Edits to a nanobody against an HTH LytTR-type domain protein

A lone tyrosine, set in a loop just ahead of a helix, marks this site on the HTH LytTR-type domain-containing protein of Arcticibacterium luteifluviistationis. The binder is a 125-residue nanobody, numbered sequentially rather than by an antibody scheme. All structures and changes in binding are computed, not measured.

Target: MKILNQPKFLNQTEPSMISHLQASSNYTVLTMKNGKKLISAYHLKTFEILFSDEDFIRINRANLVNSSFIKRTVLSDHGIYIQLKNKEEILIPRRRKAMLQEKYPNLFTTSQTTL

Starting design: QVQLVESGGGSVQAGGSLRLSCAASGKNLGIYVIGWFRQAPGKEREGVAALLLHVREPYYADSVKGRFTVSLDNAKNTVYLQMNSLKPEDTALYYCAAFRPFGSSTNWLDRVEYWGQGTQVTVSA

Predicted complex (target, then binder):
């Protein structure tokens, strides 16, 4: 089978390979689970829709995260954030906590204060 | 579940035009590429044209580029294939298909999740 003129970054990319996506100006940076980065001209909202039946969570305006890459939710003096398996931290805005807790209750069921 | 129903096939003389329709129904259609494949007797099924629904981004095989146009009527969830300047080699059974824009294979045929039943296009010299 010959398929021509398809977008190259969509080929051979499974959602399960992606740890998280970050909005940056007019583009989206996809960080793969192996640490490699891809850049897309699609807005983060486009990926949120395309992955709407996958286990991704829109944490804030700039971050869409594969739930499989979340290590834990952390409560601290400086706010509530998601810790990823690569130890990156993503802030949960206070105004989004109630909605995220309603939509993704398992995100908060094992929350712990850590040092 | 997605269901795809093709219509608009028929017979036409070379140089003529036809418009195929693919009426899509189901939940969450915006995650799909909806496209057209064709299969002539004794040949492999091949991709023709496709549309990534959410952003309305079209894709074409080189053999049809400039002659065929894919479009979406969002209100009816219907993808159209406008086929102009038809040639006898365009004669085939045309299938509507739905697949994700992501996947492990670069071959879109391997990624198809839903097929229509097909509509015949016949172009006579």
């Amino acid at each position: 089978m010959k398929i021509l003129n398809q977008p190259k970054f969509l080929n051979q990319t499974e959602p399960s390979m992606i740890s998280h996506l970050q909005a940056s100006s007019n583009y989206t940076v996809l960080t793969m689970k192996n640490g490699k980065k891809l850049i897309s001209a699609y807005h983060l909202k486009t990926f949120e829709i395309l992955f709407s039946d996958e286990d991704f969570i829109r944490i804030n305006r700039a971050n869409l995260v594969n739930s499989s890459f979340i290590k834990r939710t952390v409560l601290s003096d400086h706010g509530i954030y998601i810790q990823l398996k690569n130890k990156e931290e993503i802030l949960i805005p206070r105004r989004r906590k109630a909605m995220l807790q309603e939509k993704y209750p398992n995100l908060f069921t094992t929350s712990q204060t850590t040092l | 579940q997605v269901q795809l129903v093709e219509s608009g096939g028929g017979s036409v003389q070379a140089g003529g035009s036809l418009r195929l329709s693919c009426a899509a129904s189901g939940k969450n259609l915006g995650i799909y590429v909806i496209g057209w494949f064709r299969q002539a007797p004794g040949k492999e099924r091949e991709g023709v044209a496709a549309l990534l629904l959410h952003v309305r981004e079209p894709y074409y095989a080189d053999s049809v580029k400039g002659r065929f146009t894919v479009s979406l009527d969002n209100a009816k969830n219907t993808v159209y294939l406008q086929m102009n300047s038809l040639k006898p080699e365009d004669t085939a059974l045309y299938y509507c298909a739905a697949f994700r824009p992501f996947g492990s294979s670069t071959n879109w045929l391997d990624r198809v999740e839903y097929w229509g039943q097909g509509t015949q296009v016949t172009v006579s010299a």

1. The first variant combines F102L, W108D and R111F in CDR3. Binder Phe102 packs against target Pro15 and Phe51, Trp108 hydrogen-bonds to target Gln6, and Arg111 grazes target Gln6, Leu10 and Asn11. It comes out far behind the starting design in the prediction. No reliable pose emerges; losing two aromatic side chains may be responsible.

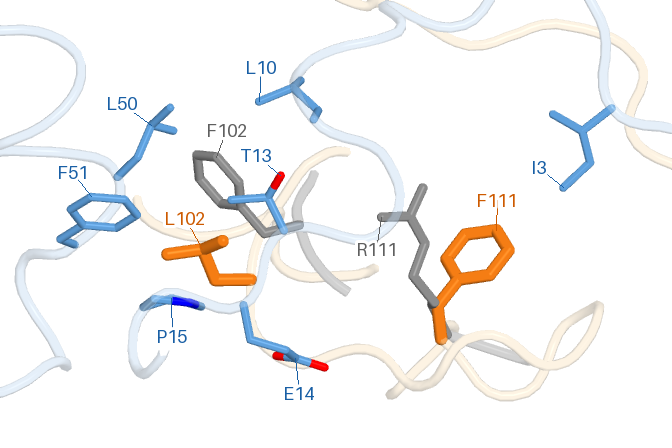
F102L and R111F, laid onto the earlier pose near target Leu10, Pro15 and Phe51, with old side chains gray, new ones orange and target residues blue. Only one of the repeated predictions is pictured each time, with dashes for its possible hydrogen bonds; a bond that most other predictions lack is treated as absent in the text.

2. P101W replaces a CDR3 proline resting on target Leu50. This variant is expected to be a much weaker binder and cannot be placed confidently. Proline may brace the loop in a space too tight for tryptophan.

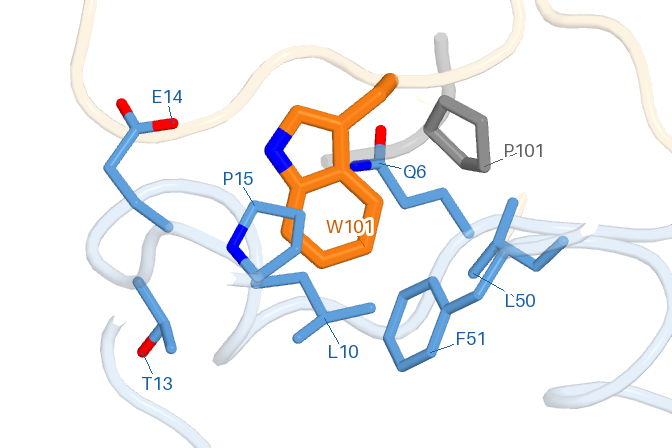
P101W with target Leu10, Leu50 and Phe51.

3. Y59F removes the hydroxyl from a CDR2 tyrosine lying against target Asn5, Gln6 and Pro7. The prediction is essentially unchanged, so Tyr59 stays. Phenylalanine keeps the same partners, suggesting that the ring matters more than the hydroxyl.

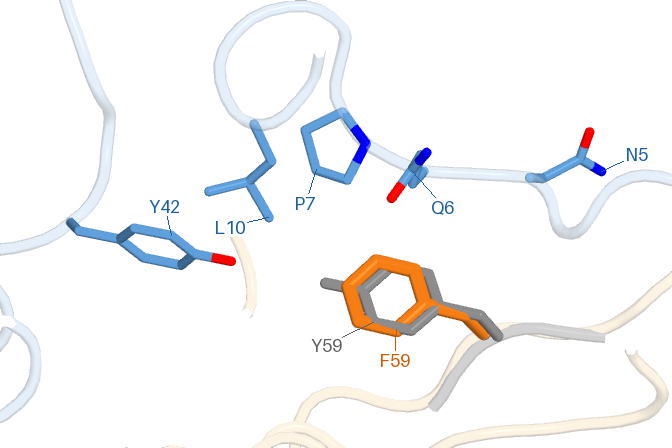
Y59F with target Asn5, Gln6 and Pro7.

4. F102K, G103T and W108Y alter the CDR3 rings touching target Pro15, Phe51 and Gln6, and the glycine whose backbone pairs with target Gln12 and Thr13. The prediction puts this variant far behind, without a dependable pose. Lysine probably suits the nonpolar patch poorly, and threonine may crowd the backbone pairing.

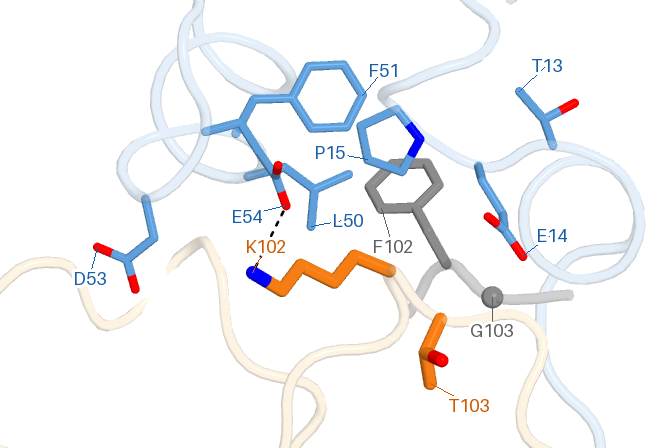
F102K and G103T with target Thr13, Pro15 and Phe51.

5. Y59T, F102S and G103Q replace the binder's ring beside target Pro7, its ring against target Phe51 and its backbone-pairing glycine. A much weaker binder is expected. The pose is again uncertain, plausibly because small polar side chains cannot supply the packing of aromatic ones.

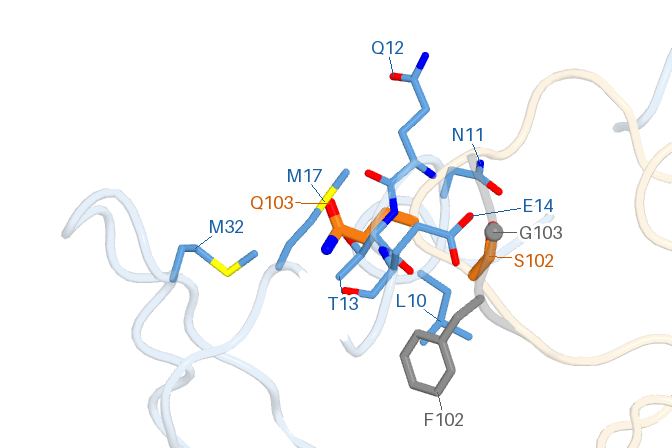
G103Q and F102S, laid onto the earlier pose near target Asn11, Gln12 and Thr13.

6. H54Y changes a CDR2 histidine that meets Thr46 and Ile49 on the target helix. The variant comes out ahead in the prediction and becomes the running best. Tyrosine touches the same residues, and its larger ring probably covers them better.

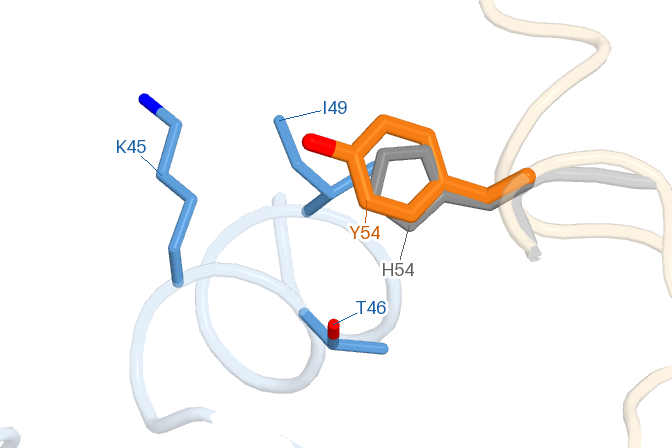
H54Y with target Lys45, Thr46 and Ile49.

7. T106V edits a CDR3 threonine in contact with target Asn11 and Gln12. It finishes level with the running best in the prediction and is not kept. Valine retains these neighbours, reaches target Ile3 and makes a backbone hydrogen bond to target Gln6, all without evident benefit.

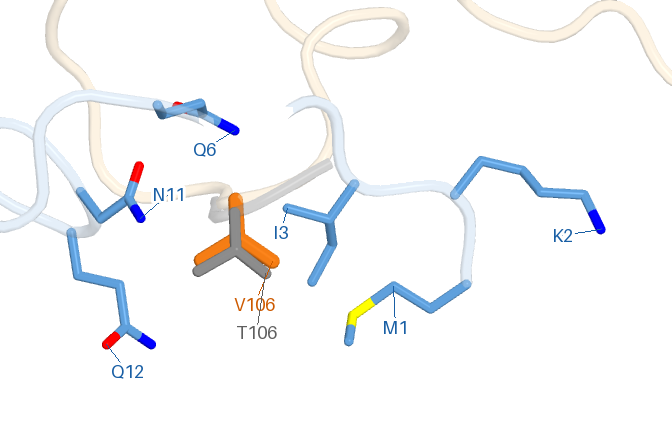
T106V with target Ile3, Gln6, Asn11 and Gln12.

8. G30L and V33A in CDR1 accompany R56E in CDR2. Binder Gly30 skims target Ile49 and Leu50, while Val33 and Arg56 have no lasting partner. The variant is expected to be a stronger binder, and all three edits carry forward. Binder Ala33 now packs against target Phe9, and Arg100 hydrogen-bonds to the backbone of target Leu50; binder Leu30 and Glu56 add little direct contact. Alanine may make room for the target's ring, though its contribution is not isolated.

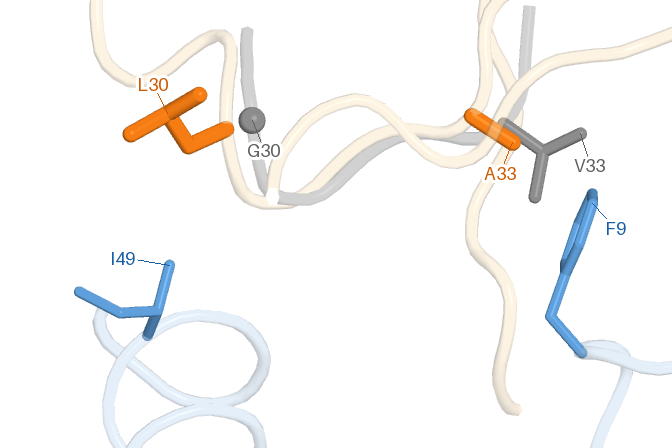
G30L and V33A with target Phe9 and Ile49.

9. N28L and I31H in CDR1 join G103T in CDR3. Binder Asn28 hydrogen-bonds to target Ser52, Ile31 lies against target Leu50 and Asp53, and Gly103 now pairs with the target backbone at Asn11 and Thr13. This combination falls far behind in the prediction. The pose shifts, and although His31 hydrogen-bonds to target Ser52 and Asp53, Leu28 disengages and Thr103 loses the pairing. That close backbone approach may require glycine.

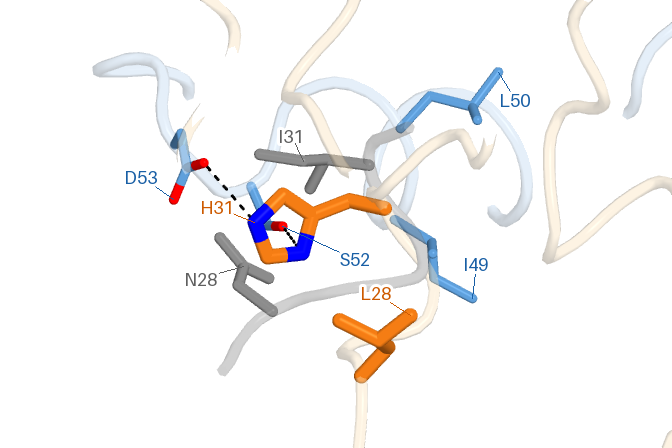
I31H and N28L with target Leu50, Ser52 and Asp53.

10. I31K, Y54H and P58A change the binder's isoleucine on target Leu50 and Asp53, its tyrosine on target Thr46 and Ile49, and a CDR2 proline without steady contacts. Expect a much weaker binder. Lys31 forms a salt bridge with target Asp53 and His54 hydrogen-bonds to target Thr46, but Lys31 leaves target Leu50 and the binder's Asn28 releases target Ser52. The new polar contacts apparently do not compensate.

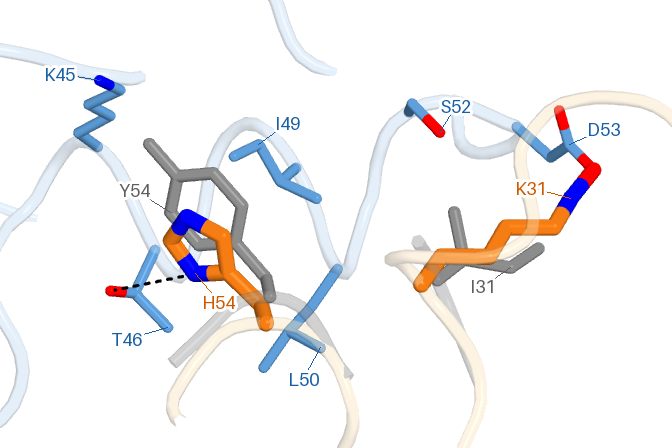
I31K and Y54H with target Thr46, Ile49, Leu50 and Asp53.

11. E57D shortens the CDR2 glutamate that hydrogen-bonds to and packs against target Tyr42, while S105G trims a CDR3 serine brushing target Gln12. The prediction places this variant ahead, making it the running best. Asp57 keeps both interactions, binder Val55 gains target Tyr42 and Thr46, and binder Phe99 gains target Leu10. The shorter acid may draw CDR2 closer, although the glycine could also contribute.

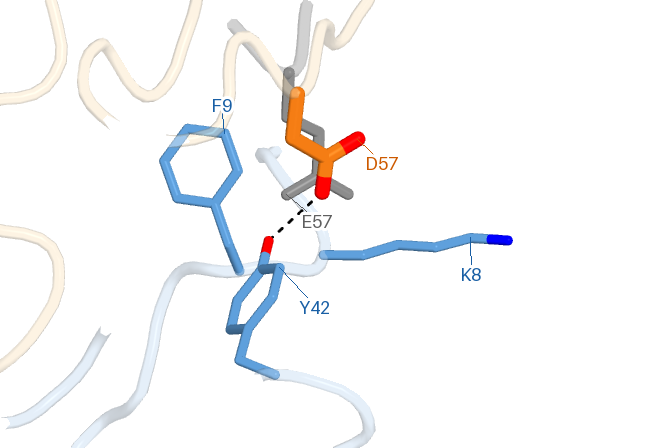
E57D with target Lys8, Phe9 and Tyr42.

12. R100K replaces the CDR3 arginine that forms salt bridges with target Asp53 and Glu54 and hydrogen-bonds to the backbone of target Leu50. Predicted binding hardly moves, and arginine is retained. Lysine keeps only the Asp53 bridge, so a positive charge there may suffice.

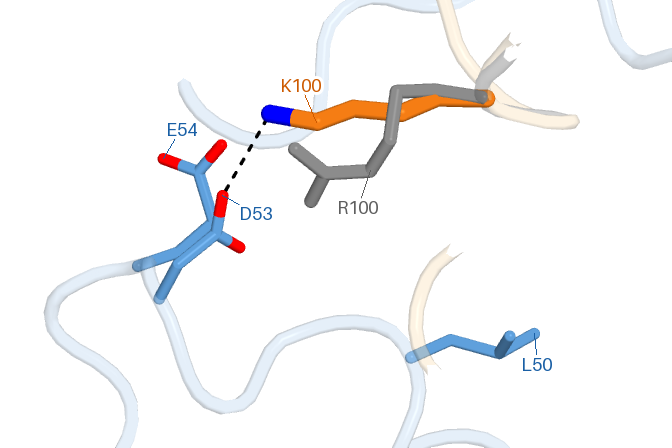
R100K with target Leu50, Asp53 and Glu54.

13. L30R, V55G and E56P are tested together. Binder Leu30 lightly touches target Ile49 and Leu50, Val55 packs against target Tyr42 and Thr46, and Glu56 has no regular partner. The result is expected to be a far weaker binder. Arg30 reaches target Ile49, but Gly55 abandons the valine's contacts and binder Asn28 loses target Ser52. Adjacent glycine and proline may also distort CDR2.

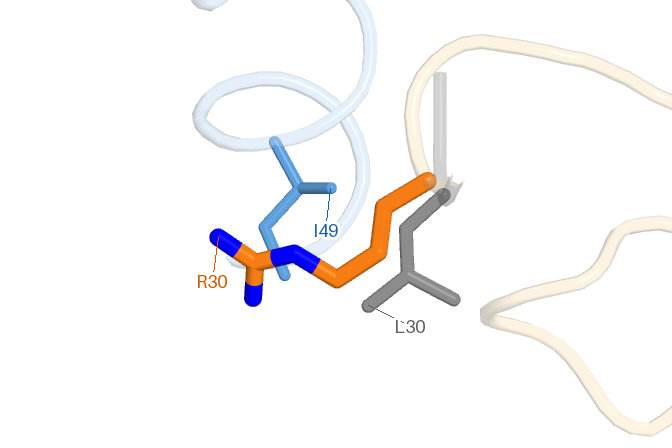
L30R with target Ile49.

14. R111K exchanges a CDR3 arginine that now hydrogen-bonds to the backbone of target Asn11. The variant ties with the running best in the prediction and is set aside. Lysine preserves the bond and packs against target Leu10, so either basic residue seems adequate.

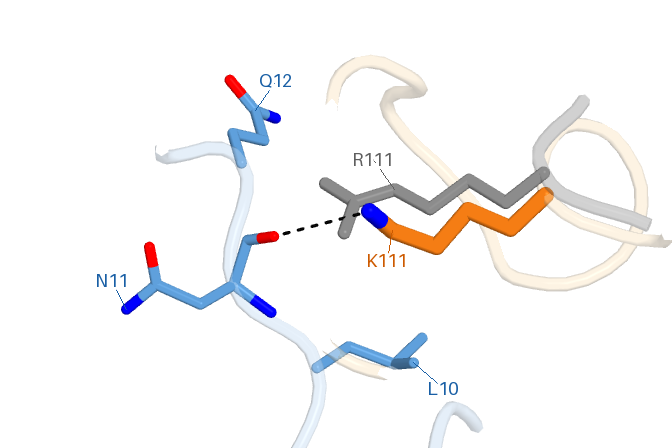
R111K with target Leu10, Asn11 and Gln12.

15. F102T alone replaces the CDR3 phenylalanine, by now surrounded by target Asn11, Thr13, Pro15, Ile18, Leu30, Phe47 and Phe51. It comes out far behind in the prediction, with no trustworthy pose. A large ring probably fills this mostly nonpolar pocket as threonine cannot, consistent with the earlier variants carrying leucine, lysine or serine here.

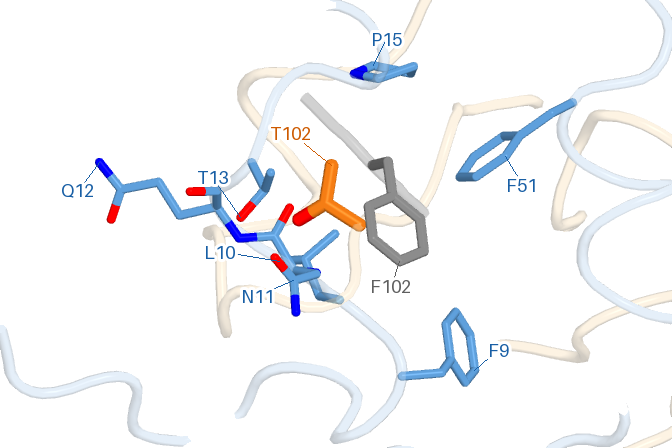
F102T, laid onto the earlier pose near target Thr13, Pro15 and Phe51.

16. A33V and D57E restore starting residues where the binder meets target Phe9 and Tyr42, and E56K reverses a charge that has no steady partner. A weaker binder is expected. Glu57 still holds target Tyr42, but the pose moves: binder Val33 and Leu52 lose target Phe9, and Val55 loses target Tyr42 and Thr46. The shorter side chains plausibly permit a closer fit.

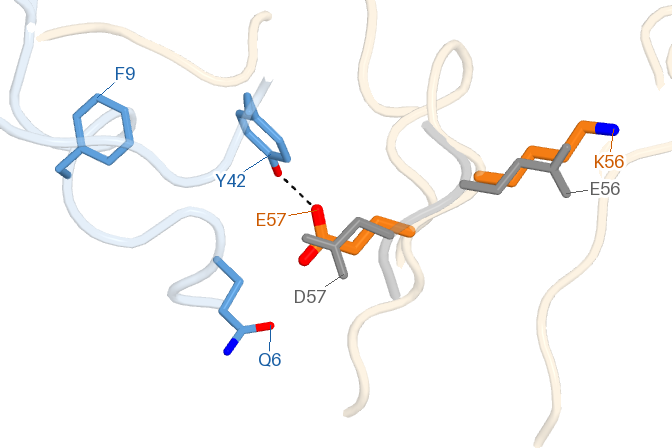
D57E and E56K with target Phe9 and Tyr42.

17. I31K, E56G and R111K alter the binder's isoleucine on target Leu50, its unpartnered glutamate and its arginine bonded to target Asn11. In the prediction, the variant trails by a wide margin. Lys31 again trades target Leu50 for a salt bridge with target Asp53, and the shifted binder loses contacts with target Ser52 and Phe9. Since R111K alone is neutral, suspicion falls on the other edits, especially the recurring I31K.

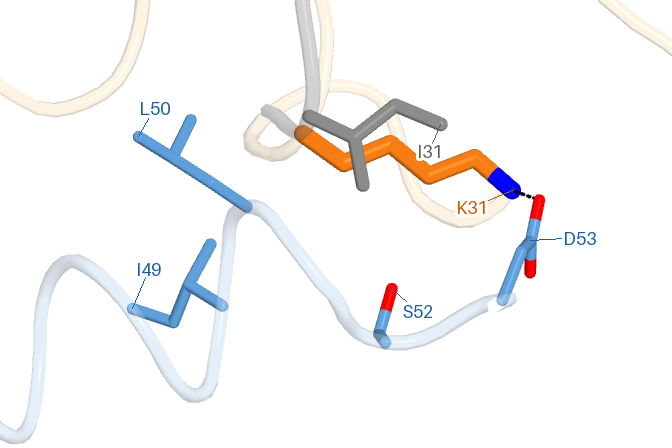
I31K with target Leu50, Ser52 and Asp53.

18. Y59D in CDR2 accompanies F99W and N107V in CDR3. Binder Tyr59 covers target Asn5 to Pro7 and now hydrogen-bonds to that backbone, Phe99 packs against target Phe9 and Leu10, and Asn107 grazes target Gln6. This variant is expected to be a much weaker binder. In a displaced pose, Val107 pairs with the backbone of target Leu4, but Asp59 makes only glancing contact and Trp99 none that lasts. Losing aromatic packing at both positions is a likely cause.

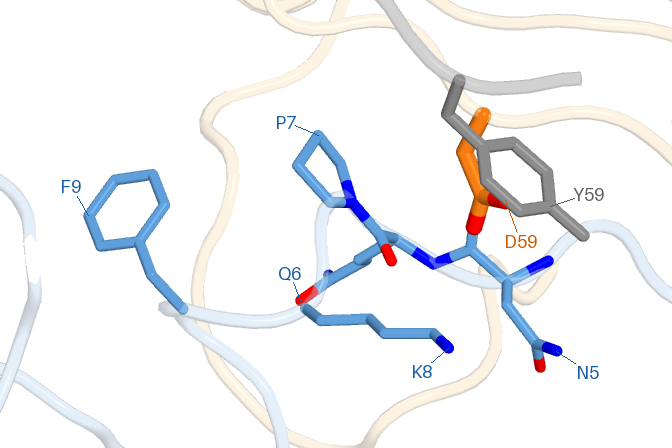
Y59D with target Asn5, Gln6 and Pro7.

The best design overall is variant 11, carrying G30L, V33A, H54Y, R56E, E57D and S105G. It comes out far ahead of the starting design in the prediction, with a confidently modelled interface.

Final design: QVQLVESGGGSVQAGGSLRLSCAASGKNLLIYAIGWFRQAPGKEREGVAALLLYVEDPYYADSVKGRFTVSLDNAKNTVYLQMNSLKPEDTALYYCAAFRPFGSGTNWLDRVEYWGQGTQVTVSA

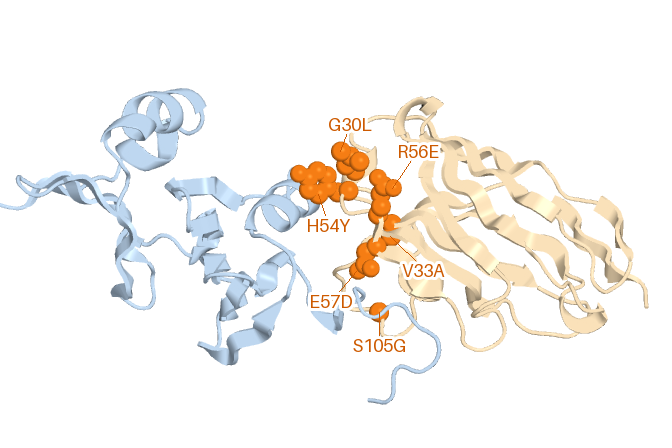
The whole final complex, with the target pale blue, the binder pale orange and side chains that differ from the start as orange spheres.

The predictions favor a binder anchored by CDR3, with Phe102 in the pocket around target Phe47 and Phe51, flanked by Pro101 and by Gly103, which pairs with the target strand. Binder position 100 takes either arginine or lysine opposite target Asp53, as does position 111 beside target Asn11. Along the target helix, they favor binder Tyr54 over histidine, nonpolar Ile31 against target Leu50, and Asn28 bonded to target Ser52. Around target Phe9 and Tyr42, compact Ala33, Val55 and Asp57 appear suitable, though each is tested only alongside other edits. The target's N-terminal stretch seems to want aromatic cover from binder positions 59, 99 and 108.

The predictions argue most directly against tryptophan at binder position 101 and threonine at 102. Less directly, they discourage any side chain at 103 and trading nonpolar packing for a salt bridge at 31.